Q: The site on this SPRY domain-containing protein from Bacillariaceae mixes acidic side chains, exposed loop backbone and small nonpolar patches. How can a 94-residue minibinder satisfy all three?

Target: MGCCCSIGGGNGEDEAATAARETEMAEQTAKKSLVVSAKMSAPTVKILDGGTTLKGHGLALVATALEQDAAYWEWHVSLPARKHVDTVLFGVTTKKDRQFYKEREGKESTEEGESSEEEGTNWMRKVEIQNGDVVGVAVQQSDLPMLQFFHNGEPMYDISINRFRGTVYPAICLPKSAAEELQISAVLLESQFSHMSPAAKFGPIIVARSIV

Starting binder: PTVEEVQDLVEEILREQGQEEALERFREARRAGPSRMKDERLQSDGSALVLRMEVADGALRARLVLPKDRSEGAEAKLHVELADGRRVVLRAPI

Backbone model:
Amino acid sequence: MGCCCSIGGGNGEDEAATAARETEMAEQTAKKSLVVSAKMSAPTVKILDGGTTLKGHGLALVATALEQDAAYWEWHVSLPARKHVDTVLFGVTTKKDRQFYKEREGKESTEEGESSEEEGTNWMRKVEIQNGDVVGVAVQQSDLPMLQFFHNGEPMYDISINRFRGTVYPAICLPKSAAEELQISAVLLESQFSHMSPAAKFGPIIVARSIV
Amino acid sequence: PTVEEVQDLVEEILREQGQEEALERFREARRAGPSRMKDERLQSDGSALVLRMEVADGALRARLVLPKDRSEGAEAKLHVELADGRRVVLRAPI
Repeated sequence: MGCCCSIGGGNGEDEAATAARETEMAEQTAKKSLVVSAKMSAPTVKILDGGTTLKGHGLALVATALEQDAAYWEWHVSLPARKHVDTVLFGVTTKKDRQFYKEREGKESTEEGESSEEEGTNWMRKVEIQNGDVVGVAVQQSDLPMLQFFHNGEPMYDISINRFRGTVYPAICLPKSAAEELQISAVLLESQFSHMSPAAKFGPIIVARSIV
Repeated sequence: PTVEEVQDLVEEILREQGQEEALERFREARRAGPSRMKDERLQSDGSALVLRMEVADGALRARLVLPKDRSEGAEAKLHVELADGRRVVLRAPI
């Protein structure tokens, strides 16, 4: 007994089911790849909550290189026992080996930021933060490379970085002086952003690899 | 939900929370139609559905986040940025 329903090629249900499956696969890939890298970060950085929450000190990197023309991400601050910290560095770095991170461990931000830019390894800025603050970072790579910084959604024009080079990773340098009090979360998913990026082209970090 | 259904929700949120200028700019953007949109899409990132909408001339940008977890206390989050840079940030129960 054969009761075969007509199989209409390419009908709406088949296309919708395929699109939903592809969307779910992209979501799971992003979750697995959009984390702070324990391997590439300083050993003194403690990584929690599946790869996005940081404690301790030293240089930490998101595992995904910035390969898109423009991107935006946020750092969310937990500092309940202290009024403020002004020594955290935010930006991007080309360095991913642990020996470089030992050299950067615990160093003060302002003077080290200028030296690292001359060496072509880090492009970072100090932002004073309090409990509950959000530091946004926007990167533009084509034509005119630029890093822009945001404090609770407000642009910080005076600390923008208008040049960088090489393959860069989202990065943060945590000061040793606040290591017991400061917790910062990398917020890399657009649904979790507290603020809007400066323009629509600054989307969330995209994991470049799609298996064909 | 469709993009149009989510846009209806954006208008409802703006109306209920007294955001008259943002509501008017959002309605104008919708009337301008899809050909005037630089970015108009509904996507999921695993924990939420996200509507993004940007008019090509920069008159308006909007982002609505609808959490997939409907537990008590779940909220939609709406961001609207107007042409002059003013931002409307709202939360609404769902």

A: It begins by laying a sheet across them. Every structure and binding outcome here is computed, not measured.

Q: Binder Ser44 and Asp45 hydrogen-bond to target Glu27 and Ser191 respectively, and Gly46 grazes the surface. Is S44G+D45Y+G46N a gain or a loss?

A: A large predicted loss, with no reliable pose. Removing two hydrogen-bonding side chains may explain it.

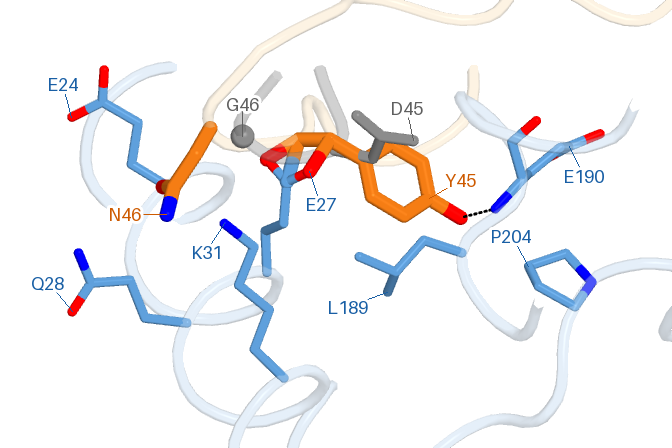
D45Y and G46N near target Glu27 and Glu190, with old side chains gray, new ones orange and target residues blue. Each close-up shows one of several predicted models, with close polar atoms joined by dashes; the discussion ignores those that don't recur across predictions.

Q: Binder Arg52 pairs with target Glu190, Glu54 bonds to Ala200's backbone, and Arg61 to Ser197's. How does R52E+E54A+R61F rank against the running best?

A: The starting design is predicted to bind far more strongly, and the variant's placement is uncertain. An acid facing Glu190 is one plausible cause.

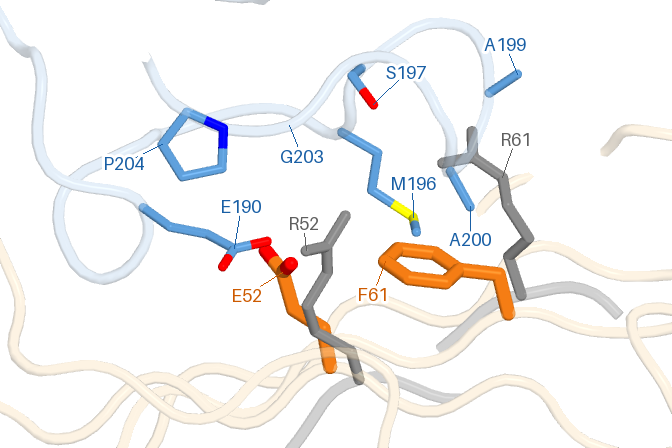
R61F and R52E overlaid on the earlier pose, near target Glu190 and Met196.

Q: Binder Val65 rests against target Ser191. Does V65I tighten or loosen binding?

A: The model says it loosens. Isoleucine still meets Ser191, but binder Arg63 loses its bond to target Phe193. Extra bulk may displace neighbors.

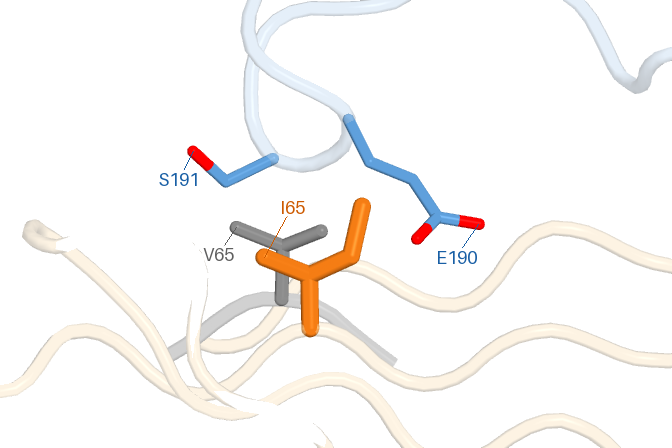
V65I beside target Glu190 and Ser191.

Q: Binder Arg63 touches target Glu190 and bonds to the backbone of Phe193 and His195. Is R63F a good idea?

A: No, predicted affinity drops. The ring contacts Glu190 and Met196 but cannot donate those hydrogen bonds, and its rigid shape may also fit poorly.

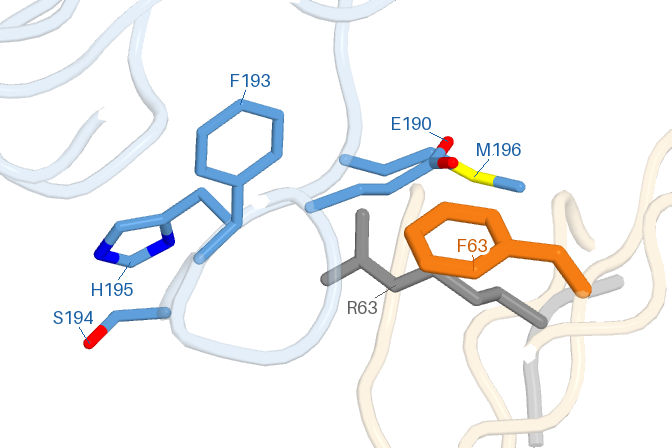
R63F near target Glu190, Phe193, His195 and Met196.

Q: Binder Asp45 bonds to both the backbone and side chain of target Ser191. Is D45G a gain or a loss?

A: A large computed loss, leaving no dependable pose. This lone substitution suggests that the aspartate anchors the interface, though glycine could also loosen the strand.

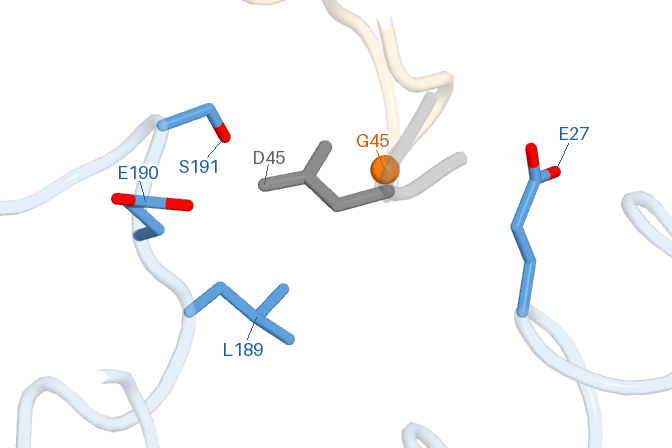
D45G overlaid on the earlier pose, near target Glu190 and Ser191.

Q: Binder Arg61 lies against target Met196 and Ala199 and bonds to Ser197's backbone. Which binds more strongly, R61Q or the running best?

A: The running best, by prediction. Glutamine keeps only the Met196 contact, probably because it lacks arginine's reach.

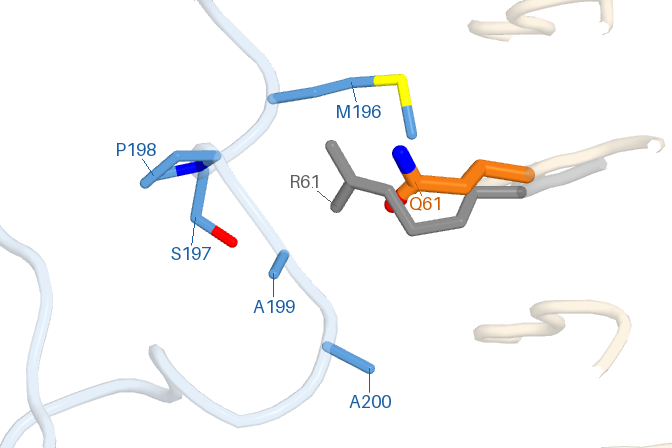
R61Q beside target Met196, Ser197 and Ala199.

Q: Binder Asp45 and Val65 meet target Ser191, while Arg63 touches Glu190. Is binding tighter or looser with D45E+R63E+V65H?

A: Much looser in the model, which cannot place it reliably. Charge repulsion from Glu190 or crowding at Ser191 could be responsible.

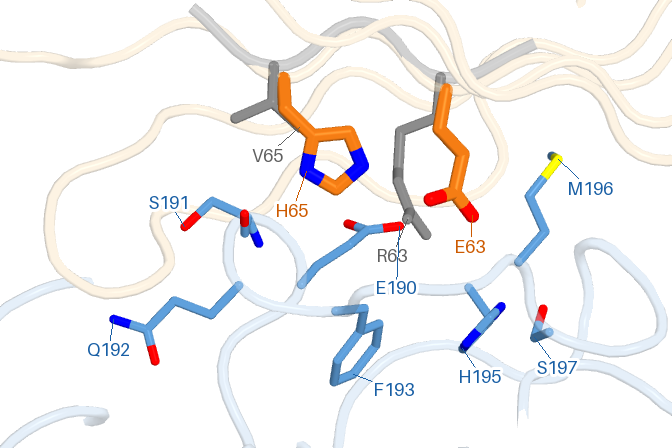
R63E and V65H overlaid on the earlier pose, near target Glu190 and Ser191.

Q: Binder Ser44 bonds to target Glu27, Ala48 skims Ser191, and Glu54 bonds to Ala200. Good idea or bad: S44T+A48L+E54W?

A: Bad; predicted binding falls sharply and no clear pose emerges. All three side chains grow, so crowding is possible.

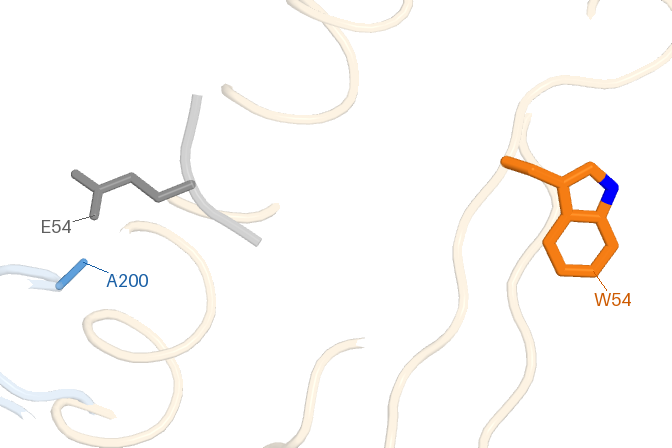
E54W overlaid on the earlier pose, beside target Ala200.

Q: Binder Ala62 only brushes target Met196. Is A62T a gain or a loss?

A: A predicted gain, so it becomes the running best. Threonine hardly touches Met196 either, and contacts don't explain the result. Its branched side chain may steady the strand.

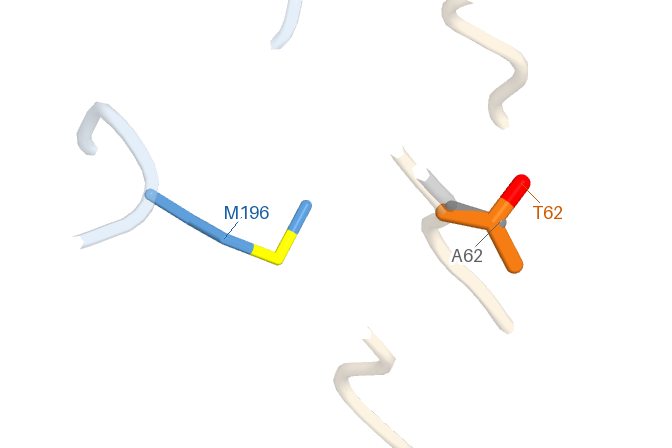
A62T near target Met196.

Q: Binder Arg52 pairs with target Glu190, Val65 meets Ser191, and Glu81 grazes Met196. How does R52V+V65W+E81S rank?

A: The running best is predicted to be far stronger, and the variant has no trustworthy pose. Valine cannot form the salt bridge, and tryptophan may be too large where isoleucine already hurt.

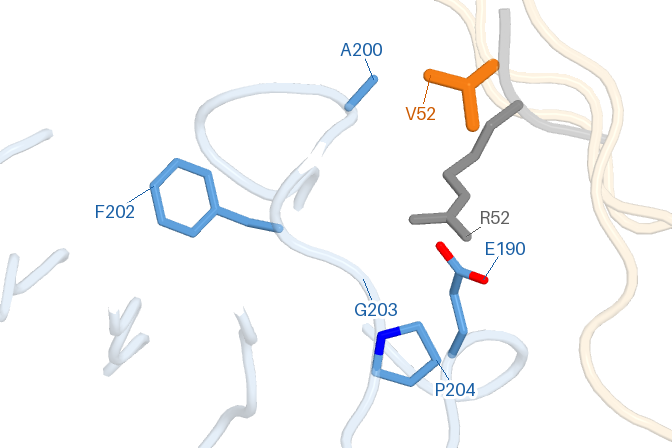
R52V near target Glu190 and Ala200.

Q: Binder Gln43 skims target Glu190, Ser44 bonds to Glu27, and Arg52 pairs with Glu190. Does Q43R+S44P+R52K tighten or loosen binding?

A: It tightens in the model, and all three carry forward. Arg43 and Lys52 both form salt bridges with Glu190, Pro44 rests on Glu27, and binder Asp45 gains bonds to Glu190 and Ser191. The extra positive charge may help, but no substitution earns the credit alone.

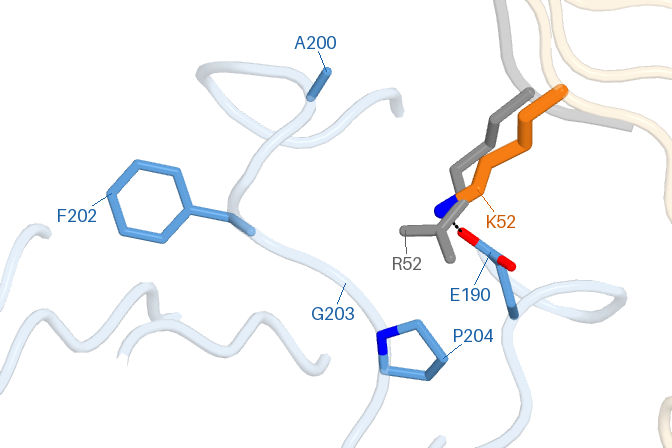
R52K near target Glu190 and Ala200.

Q: Binder Arg43 and Lys52 pair with target Glu190, while His79 lies against Ser194 and Met196. Is R43H+K52N+H79R a good idea?

A: No, computed affinity drops steeply and the pose becomes uncertain. Giving up both positive partners of Glu190 is a likely cause, though Arg79 may contribute.

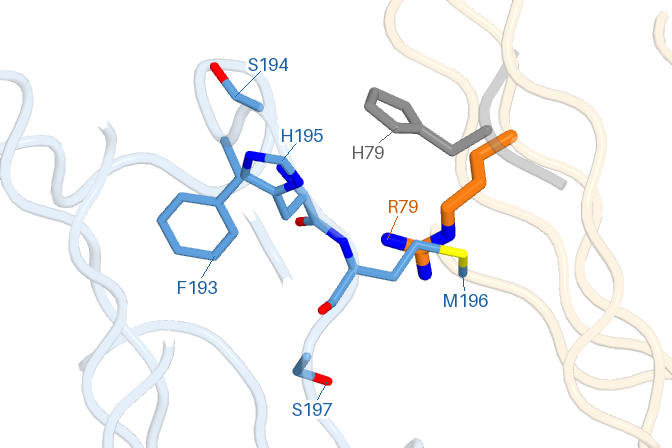
H79R overlaid on the earlier pose, near target Ser194, His195 and Met196.

Q: Binder Glu54 touches target Ala200, Arg63 touches Glu190 and Phe193 and bonds to His195, and Leu64 makes no lasting contact. Is E54T+R63M+L64F a gain or a loss?

A: A predicted gain, and the new running best. Thr54 keeps Ala200, Met63 keeps Glu190, and Phe64 stays off the target. Binder His79 and Glu81 gain contacts with His195 and Met196 respectively. Arg63's hydrogen bonds thus look dispensable here, and flexible methionine may fit where phenylalanine did not, though these substitutions cannot be judged separately.

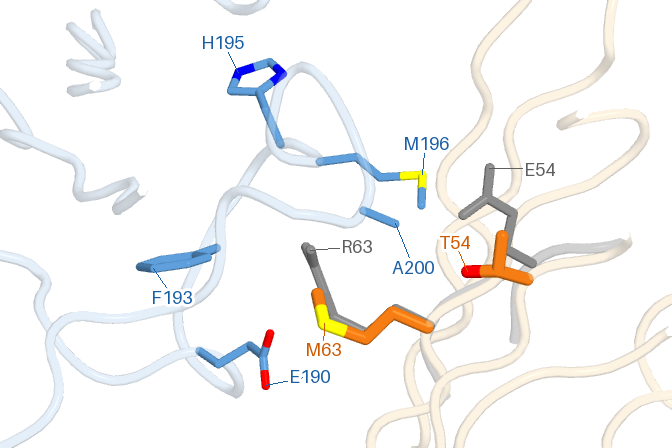
R63M and E54T near target Glu190, Met196 and Ala200.

Q: Binder Asp45 bonds to target Glu190 and Ser191, His79 covers Ser194 through Met196, and Arg87 bonds to the backbone of Met196 and Ser197. Which is stronger, D45E+H79F+R87F or the running best?

A: The running best, by a wide predicted margin. Glu45 retains most contacts but brings its charge close to Glu190. Phe79 keeps the packing, while Phe87 loses both hydrogen bonds. Repulsion and those missing bonds may share the blame.

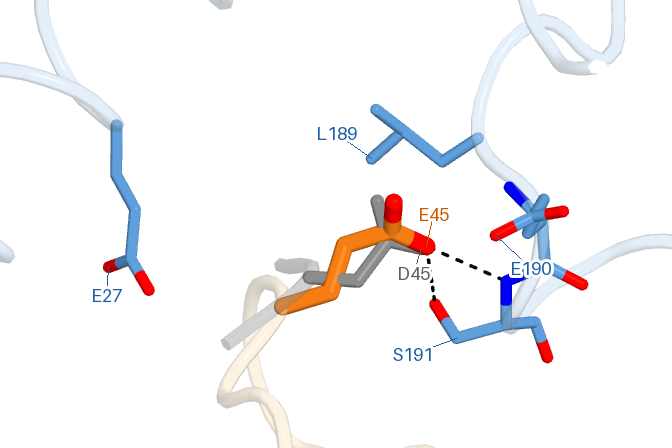
D45E near target Leu189, Glu190 and Ser191.

Q: Binder Ala48 barely reaches target Ser191. Is binding tighter or looser with A48T?

A: Far looser by prediction, with no settled pose. So faint a contact explains little. The candidate with leucine here also fared poorly, so space may be limited.

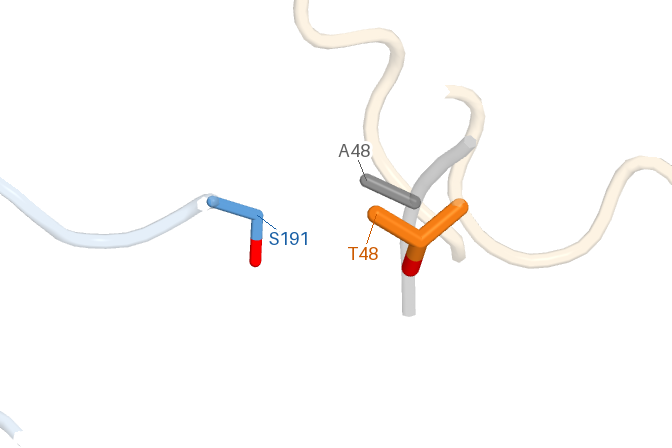
A48T overlaid on the earlier pose, beside target Ser191.

Q: Which design comes out best overall?

A: The one carrying Q43R+S44P+R52K+E54T+A62T+R63M+L64F. It has a confidently modelled interface and is predicted to bind far better than the start.

Final binder: PTVEEVQDLVEEILREQGQEEALERFREARRAGPSRMKDERLRPDGSALVLKMTVADGALRTMFVLPKDRSEGAEAKLHVELADGRRVVLRAPI

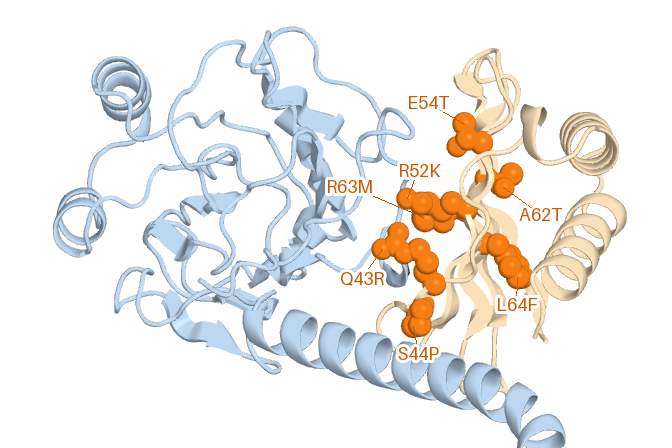
The final complex, with the target pale blue, the binder pale orange and side chains that differ from the start as orange spheres.

Q: What does this target want from a binder?

A: The predictions favor a short carboxylate, binder Asp45, bonding to target Ser191 and the backbone of Glu190, with a positive side chain at position 52 to pair with Glu190. Binder Arg43 may help, though its salt bridge does not persist in the final model. Target Glu27 meets binder Lys68 and Pro44.

Along the target's Ser194 to Ala200 loop, they favor long hydrogen-bond donors, binder Arg61 and probably Arg87, with packing from His79 and Thr54. Methionine is accommodated at binder position 63, and threonine is preferred to alanine at 62.

They disfavor removing Asp45, shortening Arg61, placing phenylalanine at 63, or enlarging Ala48 or Val65 near target Ser191. Combined substitutions also warn, less firmly, against bringing acids close to Glu190 or stripping away its positive partners.